# Reading a Protein Interface: A Minibinder on a Helix-Turn-Helix Regulator

## The starting design and how it sits

The target was a helix-turn-helix transcriptional regulator from Bacillota, possibly a single domain of it. Proteins of this family typically bind DNA.

Target sequence: MGKREHIYEIIAENIRKERRRLGITQAELAERADVSLDTIKSVENGRRAMSLDTYLNIVHALESSPRFDEPAAPRKTH

The binder was a minibinder of 85 residues, built from helices.

Starting binder sequence: SEQEKLEFFISLFLKFLRRILEEHGGEDPEIARKTREAIREAEELRRAGERAEPKDIVRLMEDYIEEADLDVADVIYALTQAYRD

Co-folded model of the target and the binder:
């Protein structure tokens, strides 16, 4: 019954914890993941399903973000 | 970059697929076959380099989920476990 809701609550908690550990705002995560701020708010709320595409973009943004205490990476491509 | 994103998605999917093969492949030959095929396809996308885009691996993931009759929520949960490894 609430299995999917429980899963999305777990994912939301993980995403929120990782974002806060990196010291970035929801708006910064939205920009880096190329999704709307409302999407990030919905995902971190944990009450609605997210698409696979949205999930992948968010975790990529979390993994690729420089931390407060890490040097900037020179490997960006443009 | 697009290439960094592509590699990230492929790596995460491969970790997920290898876990499926390890945990279920010995007991379910159809899952083993489908999972091995998905691994080959993901590795082909990796070798395609700049000819592949992140949407290509997302499409492959969606196809695998449908063919293996999986729930997207369960897959997202499993990917989260793989991401943390």
């Amino acid at each position: 019954m609430g299995k999917r809701e429980h899963i999305y609550e777990i994912i939301a908690e993980n995403i929120r914890k990782e974002r806060r550990r990196l010291g970035i705002t929801q708006a910064e995560l939205a920009e880096r993941a190329d999704v709307s701020l409302d999407t990030i708010k919905s995902v971190e709320n944990g009450r609605r399903a997210m698409s696979l595409d949205t999930y992948l973009n968010i975790v990529h943004a979390l993994e690729s973000s420089p931390r407060f205490d890490e040097p900037a990476a020179p490997r960006k491509t443009h | 970059s697009e290439q960094e994103k592509l590699e990230f998605f492929i790596s995460l999917f491969l970790k997920f697929l290898r876990r499926i093969l390890e945990e279920h492949g010995g007991e379910d030959p159809e899952i083993a076959r489908k999972t091995r095929e998905a691994i080959r396809e993901a590795e082909e996308l990796r070798r395609a380099g700049e000819r592949a885009e992140p949407k290509d691996i997302v499409r492959l993931m969606e196809d695998y989920i449908e063919e293996a009759d999986l729930d997207v929520a369960d897959v997202i949960y499993a990917l989260t476990q793989a991401y943390r490894d």

The binder used helix 1, helix 3 and helix 4 to cover a patch made of target helices and the short loop A49–S51. From helix 1, binder F8 lay against target V59, H60 and E63, binder F9 met target L56, and binder K5 hydrogen-bonded to target N57 while resting on H60. From helix 3, binder M61 filled in against target L52 and L56.

Helix 4 supplied the rest. Binder I76, Y77 and L79 pressed on a greasy surface formed by target I7, I10, I11 and Y55, with A73 nearby on target R4, I7 and Y8. Binder T80 hydrogen-bonded to target Y55 through both its backbone and its side chain. Binder Y83 touched target E63 and hydrogen-bonded to it. At the edge, binder D71 paired with target R4 and binder D74 with target K3, acid against base.

The structures described here are computed models, and whether each mutation strengthened, weakened or maintained binding was likewise a computed judgement, not a laboratory measurement. Each mutant is compared with the reference, meaning the best design so far.

## 1. R84→N

This mutant changed one residue near the end of helix 4, R84→N. It was predicted to leave the stability of the complex about the same, so the reference stayed as it was. Binder R84 had only grazed target N14, whereas N84 hydrogen-bonded to it. Nearby, binder Y83 picked up target V59, while A73 lost target I7 and T80 lost target I11. The new polar contact may simply have been offset by those small losses.

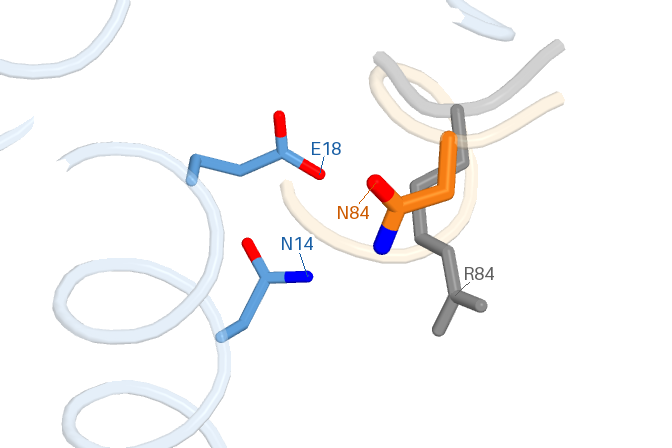
Close-up of R84→N, with the old side chain in gray, the new one in orange, and target residues N14 and E18 in blue. Only one of the repeated predictions is pictured each time, with dashes for its possible hydrogen bonds; the text goes by what most predictions agree on, which may be fewer bonds.

## 2. D74→E

The mutation D74→E, in helix 4, lengthened an acidic side chain. The complex was predicted to be about as stable as before, and the reference did not change. Both D74 and E74 formed a salt bridge with target K3. Since the negative charge was kept, the similar outcome is what one might expect.

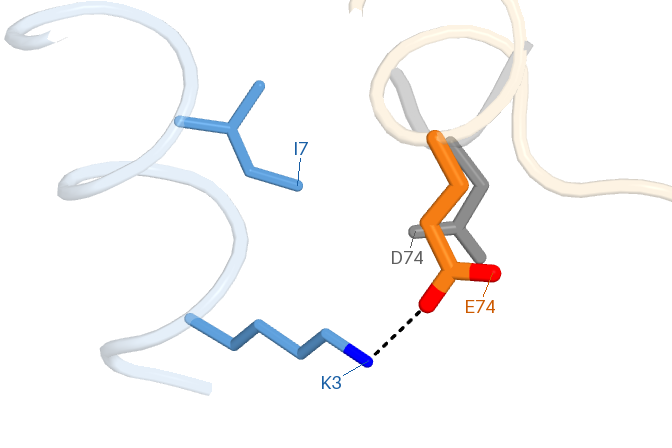
Close-up of D74→E, with target residues K3 and I7.

## 3. K5→Y, M61→S and D74→W

Three mutations came together here: K5→Y in helix 1, M61→S in helix 3 and D74→W in helix 4. The mutant was predicted to destabilize the complex strongly, and the reference was kept. Binder Y5 did what K5 had done, hydrogen-bonding to target N57 and resting on H60. Binder S61, however, merely brushed target L52, where M61 had packed against both L52 and L56. Binder W74 found no lasting partner, and the salt bridge to target K3 was gone. A small polar serine probably cannot replace methionine's greasy bulk, but the trial does not separate the three mutations.

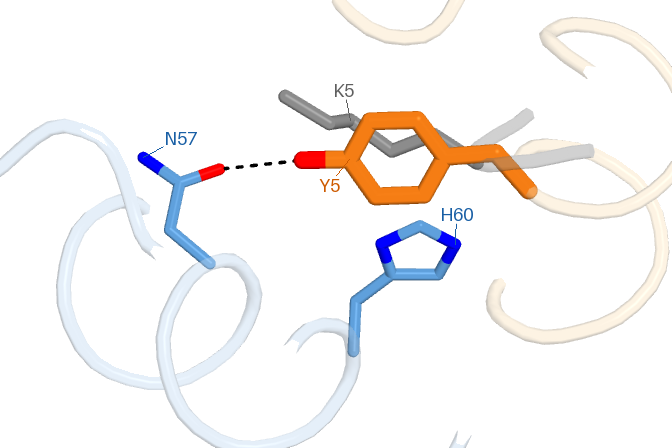
Close-up of K5→Y, with target residues N57 and H60.

## 4. K34→E, A73→M and R84→N

This mutant combined K34→E in helix 2 with A73→M and R84→N in helix 4. It was predicted to stabilize the complex, and it became the new reference with all three mutations. Position 34 touched nothing on the target before or after. Binder A73 had rested on target R4, I7 and Y8; the longer M73 stayed on Y8 and reached loop residues A49 and M50. Binder N84 again hydrogen-bonded to target N14. On the debit side, binder D74 lost its salt bridge to target K3, and T80 lost target I11. The larger hydrophobic side chain at 73 is a plausible contributor, though K34→E was never tried alone.

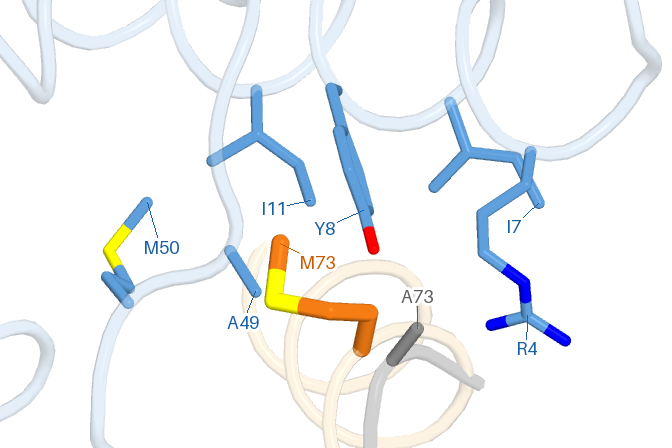
Close-up of A73→M, with target residues R4, I7, Y8, I11, A49 and M50.

## 5. M61→F and I76→F

Here two aliphatic side chains became aromatic: M61→F in helix 3 and I76→F in helix 4. The pair was predicted to destabilize the complex, and the reference stood. Binder F61 kept target L52 and L56. In the reference, binder I76 packed on target I11, M50, L52 and Y55; F76 gave up L52 and took on Y8. Around it, binder M73 let go of target A49 and M50 and moved to I7, and binder Y77 lost target I10. The bulkier rings may have disturbed neighbors that were already well placed, though which ring mattered more is unresolved.

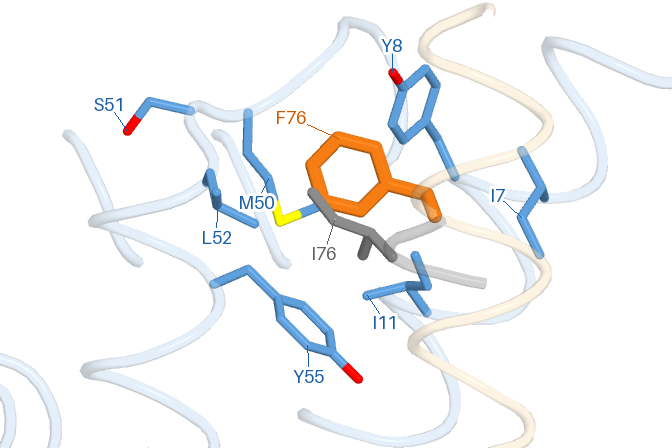
Close-up of I76→F, with target residues I7, Y8, I11, M50, S51, L52 and Y55.

## 6. E62→K

The mutation E62→K, in helix 3, reversed a charge. It was predicted to stabilize the complex, and K62 passed into the new reference. Binder E62 had done little more than graze target L52, while K62 formed a salt bridge with target D53. Binder V58 also gained target L56, and Y83 gained target V59. Putting a positive charge beside an acidic target residue is a reasonable explanation for the gain.

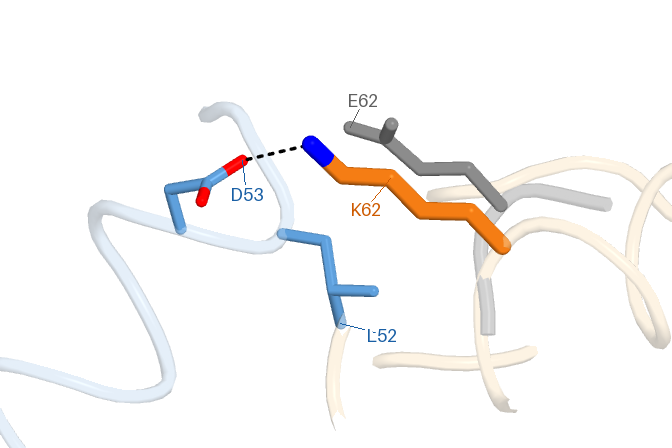
Close-up of E62→K, with target residues L52 and D53.

## 7. F9→M and T80→L

This mutant paired F9→M in helix 1 with T80→L in helix 4. It was predicted to destabilize the complex by a wide margin, so the reference remained. Binder F9 had packed on target L56 and H60; M9 held only L56. Binder L80 kept its backbone hydrogen bond to target Y55 and its contact with N14, and added I11, but the hydrogen bond from the threonine side chain to Y55 disappeared. Binder V58 also lost target L56. Leucine cannot make a side-chain hydrogen bond, which may be part of the cost, but the two mutations were not tested apart.

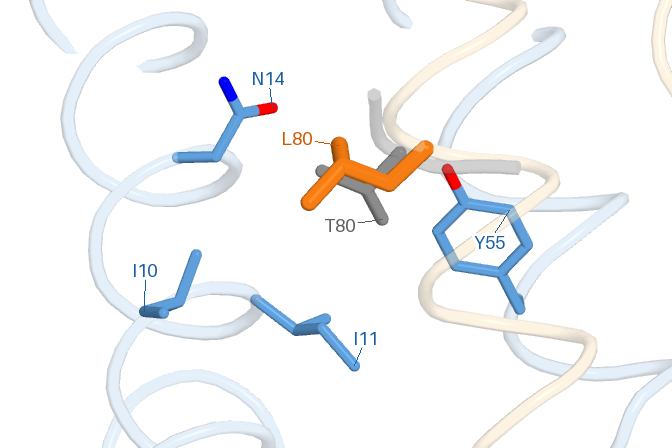
Close-up of T80→L, with target residues I10, I11, N14 and Y55.

## 8. F8→Y

The mutation F8→Y added a hydroxyl group to a ring in helix 1. It was predicted to destabilize the complex, and F8 was retained in the reference. The contacts do not explain this: both F8 and Y8 in the binder packed on target V59, H60 and E63. One possibility is that the extra polar group was poorly accommodated in a contact that suited a plain ring.

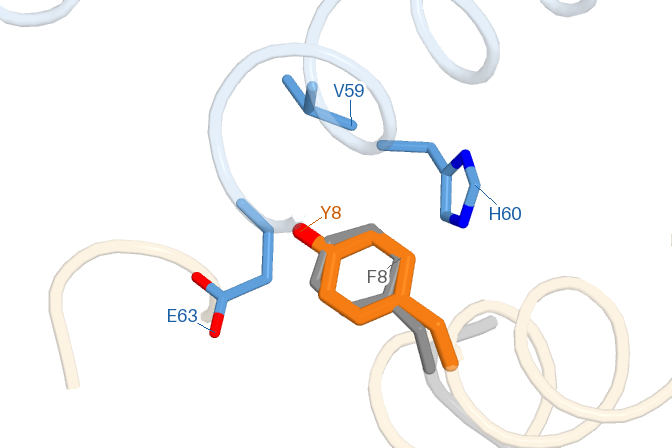
Close-up of F8→Y, with target residues V59, H60 and E63.

## 9. Y83→A

The mutation Y83→A, near the end of helix 4, trimmed a large side chain to a small one. The predicted stability of the complex was about the same, and the reference was unchanged. Binder Y83 had packed on target E18 and V59, and A83 touched neither. The tyrosine's contacts therefore seem to have contributed little in the model.

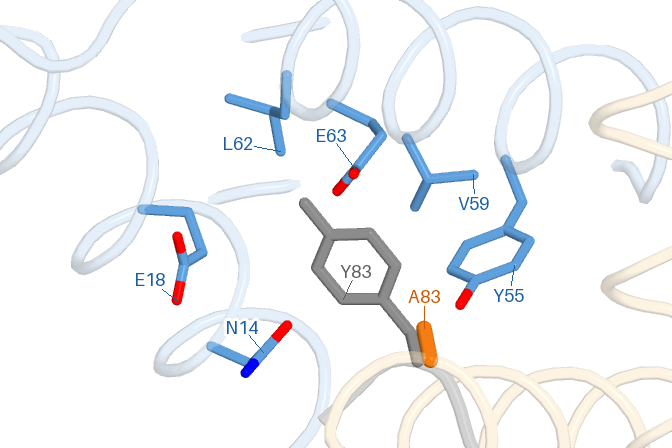
Close-up of Y83→A, with target residues N14, E18, Y55, V59, L62 and E63.

## 10. K5→N and I76→E

This mutant joined K5→N in helix 1 to I76→E in helix 4. A strong destabilization of the complex was predicted, leaving the reference in place. Binder K5 had rested on target H60, and I76 had packed on target I11, M50, L52 and Y55. The model could not place the mutant reliably on the target, so no new contacts can be read. A charged glutamate in that greasy pocket is a likely problem, although K5→N may have added to it.

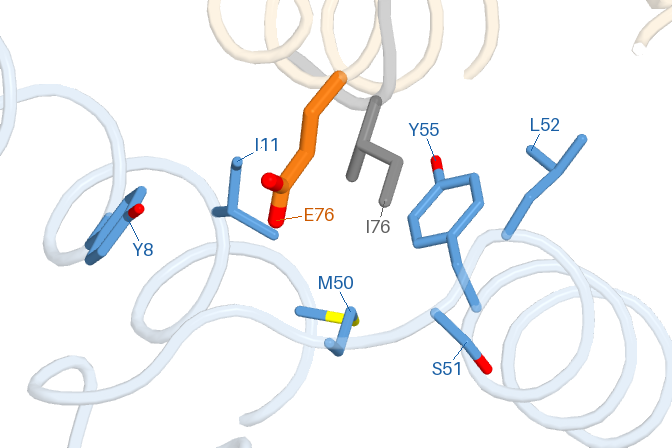
Close-up of I76→E laid onto the earlier design's pose, with target residues Y8, I11, M50, S51, L52 and Y55.

## 11. M61→R and D71→E

The mutations were M61→R in helix 3 and D71→E in the loop before helix 4. Together they were predicted to destabilize the complex severely, and the reference was not replaced. Binder M61 had covered target L52 and L56, and binder D71 had formed a salt bridge with target R4. With the mutant, the predicted docking was too uncertain to interpret. Since D71→E preserved the charge, placing arginine's charge against two leucines looks the more suspect change, but this remains an inference.

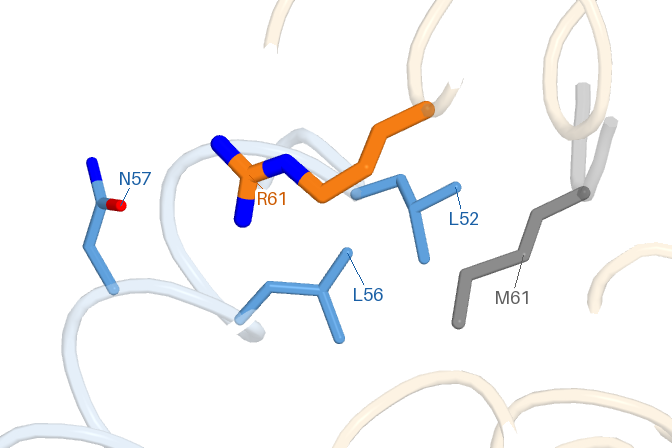
Close-up of M61→R laid onto the earlier design's pose, with target residues L52, L56 and N57.

## 12. D74→N and T80→G

Both mutations fell in helix 4: D74→N and T80→G. The mutant was predicted to be far more weakly bound than the reference, which was kept. In the reference, binder D74 formed a salt bridge with target R4, while T80 packed on target N14 and hydrogen-bonded to Y55 through backbone and side chain. No trustworthy arrangement emerged for the mutant. Asparagine lacks the charge for a salt bridge and glycine lacks a side chain altogether, so either loss could have contributed.

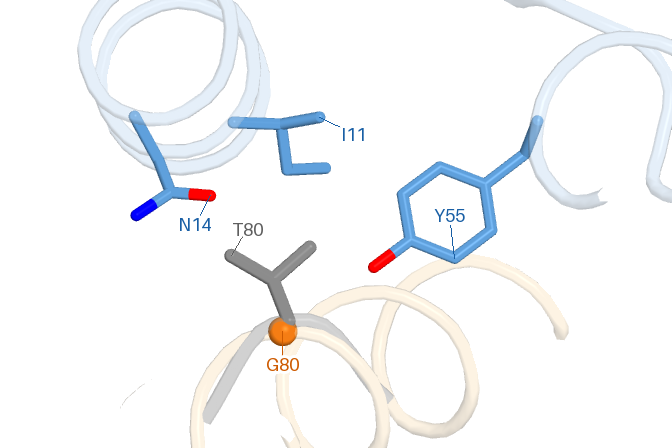
Close-up of T80→G laid onto the earlier design's pose, with target residues I11, N14 and Y55.

## 13. D71→T and M73→F

This mutant carried D71→T in the loop and M73→F at the start of helix 4. It was predicted to destabilize the complex greatly, and the reference held. Binder D71 had paired with target R4, and M73 had packed on target Y8, A49 and M50. The mutant's position on the target was again too poorly defined to compare contacts. Threonine has no charge to offer R4, which may have hurt, but the share due to F73 is unknown.

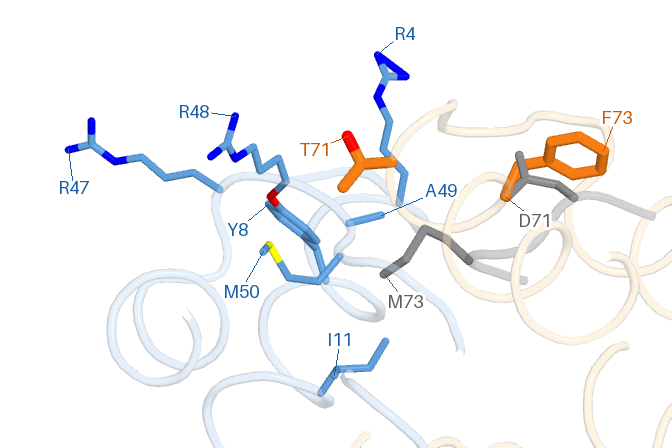
Close-up of M73→F and D71→T, with target residues R4, Y8, I11, R47, R48, A49 and M50.

## 14. E4→P and Y83→W

The two mutations sat far apart in sequence: E4→P in helix 1 and Y83→W in helix 4. The mutant was predicted to stabilize the complex, and both mutations entered the new reference. Binder E4 had only skimmed target S64, and P4 had no steady contact. Binder Y83 had packed on target E18 and V59; W83 kept both, added L62 and hydrogen-bonded to E63. Tryptophan's larger aromatic surface could account for the added packing, but this mutant alone cannot say which mutation brought the gain.

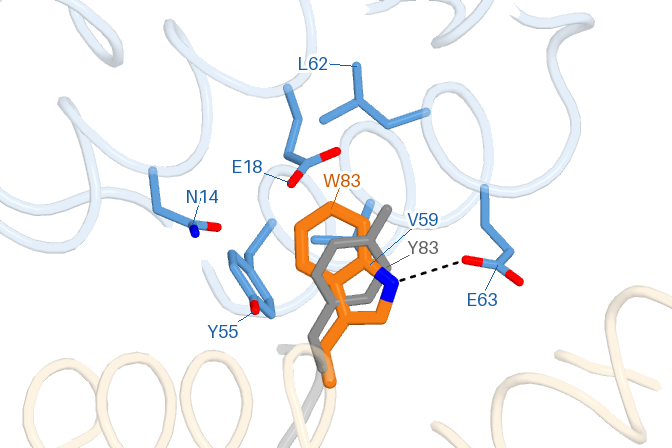
Close-up of Y83→W, with target residues N14, E18, Y55, V59, L62 and E63.

## 15. W83→Y

This mutant reversed one earlier mutation, W83→Y, and left P4 in place. The complex was predicted to be about as stable as the reference, which did not change. Binder Y83 returned to packing on target E18 and V59, without L62 or the hydrogen bond to E63. The extra contacts of tryptophan thus appear to carry little weight by themselves, and they cannot be given the credit for the preceding gain. Nor can P4, which was not tested alone.

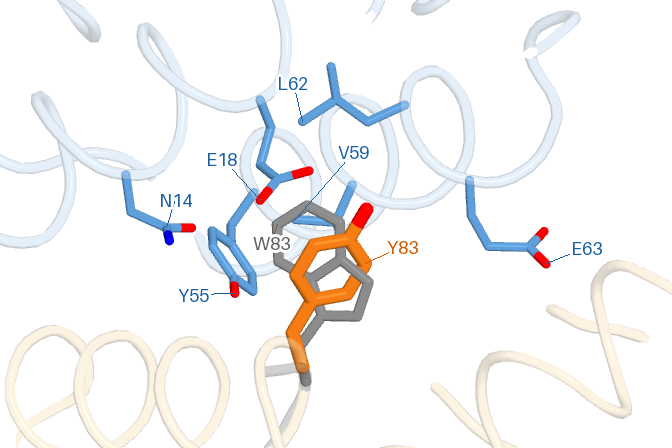
Close-up of W83→Y, with target residues N14, E18, Y55, V59, L62 and E63.

## 16. I76→L and L79→I

In helix 4, I76→L and L79→I exchanged the two residue types between positions. The mutant was predicted to destabilize the complex heavily, so the reference was retained. Binder L76 kept target M50, L52 and Y55 but lost I11. Binder I79 still packed on target Y55, as L79 had. Elsewhere, binder M73 lost target M50, Y77 lost target I11, and K62 gained L52. Hydrophobicity was preserved, so side-chain shape may be what mattered, though the modest contact losses do not fully explain so large a drop.

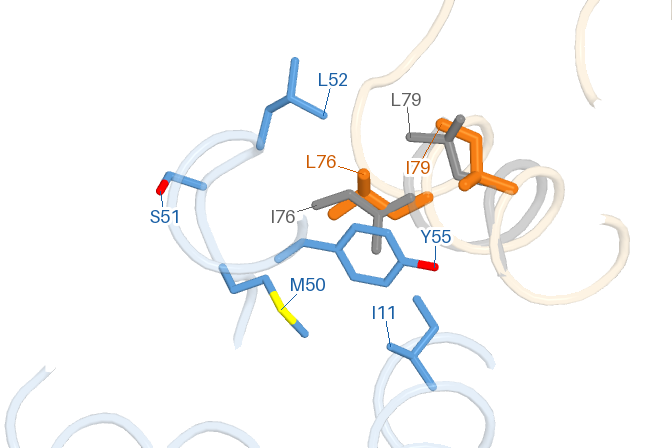
Close-up of I76→L and L79→I, with target residues I11, M50, S51, L52 and Y55.

## 17. I76→K and Y77→V

Neighboring positions in helix 4 changed together: I76→K and Y77→V. A large destabilization of the complex was predicted, and the reference persisted. Binder K76 hydrogen-bonded to the backbone of target M50 and still met Y55, but gave up its packing on I11, M50 and L52. Binder V77 kept target I7 and I11 and lost I10. Binder M73 also came away from target A49 and M50. One hydrogen bond probably did not repay the lost greasy contact, with the smaller valine a possible further cost.

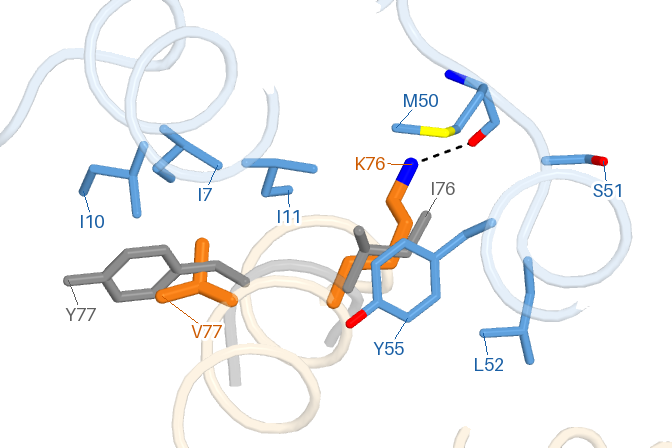
Close-up of I76→K and Y77→V, with target residues I7, I10, I11, M50, S51, L52 and Y55.

## 18. I65→F

The mutation I65→F enlarged a side chain at the rim of helix 3. It was predicted to destabilize the complex, and I65 stayed in the reference. Binder I65 had just skimmed target L52, while F65 packed on it firmly. That gain came with losses: binder M61 let go of target L52, and V58 let go of L56. The bulky ring may have displaced better-placed neighbors.

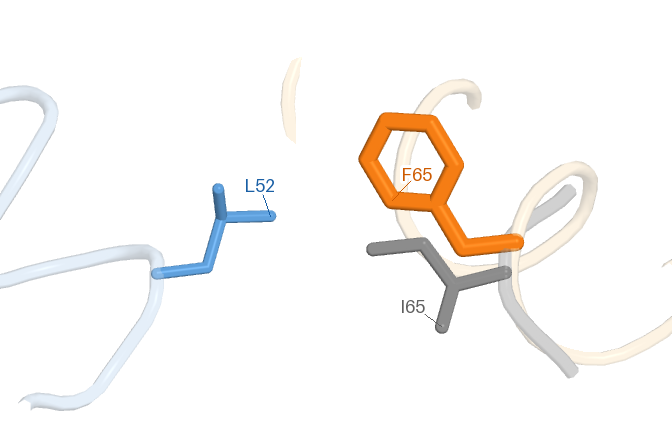
Close-up of I65→F, with target residue L52.

## 19. K62→E

This mutant restored the original acid in helix 3, K62→E. It was predicted to leave the complex about equally stable, and the reference stayed put. Binder E62 lost the salt bridge to target D53 and only grazed L52. Binder V58 lost target L56, while K5 gained a hydrogen bond to target N57. The benefit of lysine seen earlier was therefore not evident in this later background, perhaps because other contacts compensated.

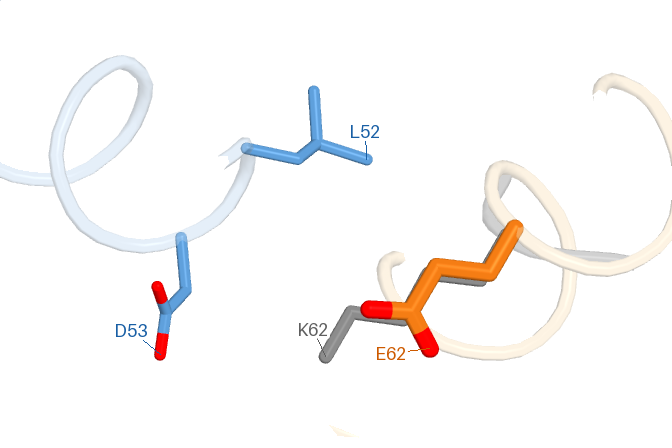
Close-up of K62→E, with target residues L52 and D53.

## The final design

The overall best was the mutant that introduced E4→P and Y83→W, which also carried K34→E, A73→M, R84→N and E62→K. Compared with the starting design, it was predicted to stabilize the complex by a large margin, with a confidently modelled interface.

Final binder sequence: SEQPKLEFFISLFLKFLRRILEEHGGEDPEIARETREAIREAEELRRAGERAEPKDIVRLMKDYIEEADLDVMDVIYALTQAWND

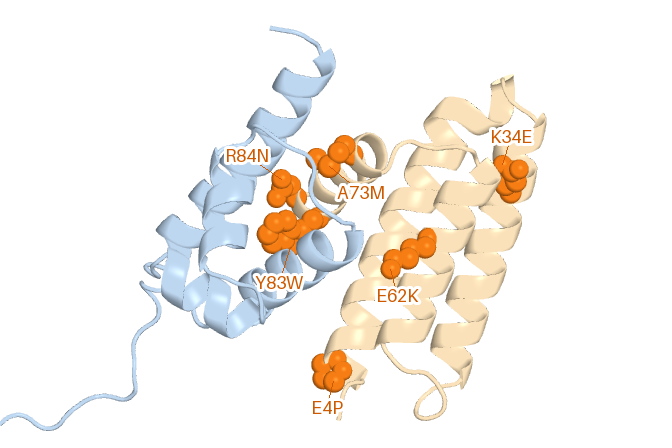
The whole final complex, with the target in pale blue, the binder in pale orange, and the side chains that differ from the start as orange spheres.

## What this target wants from a binder

The predictions favor a greasy core framed by a few well-placed polar contacts. At the center is binder position 76, facing target I11, M50, L52 and Y55. Isoleucine was the best residue tried there: phenylalanine, leucine, glutamate and lysine all appeared in poorer mutants, although always with a second mutation. Binder position 61 favors methionine against target L52 and L56. Serine and arginine featured in large losses and phenylalanine in a plain one, again in combinations.

On helix 1, F8 is the clearest case, since tyrosine alone was predicted to be worse. Keeping F9 against target L56 and H60 is also sensible, though its replacement was tested only alongside another. Y77 and L79 are best left as hydrophobic partners for the target's I7, I10, I11 and Y55, with the same reservation. At position 73, methionine reaching target Y8, A49 and M50 came with a gain, while phenylalanine came with a large loss; neither was isolated.

For polar contacts, the predictions favor acids at 71 and 74 near target R4 and K3. Glutamate was tolerated at 74 in the starting background; the other replacements at these two positions came in losing combinations. Threonine at 80, with its side-chain hydrogen bond to target Y55, also looks worth keeping. Lysine at 62 suits target D53, but its advantage depended on the background.

The rim is more forgiving. Position 83 accepted tyrosine, alanine or tryptophan with little predicted change when tested alone, and position 84 accepted asparagine. What the predictions advise against is charge in the greasy core, and extra bulk where neighbors already fit, as at position 65. A new contact is not a gain in itself: it has to be worth more than the contacts it disturbs.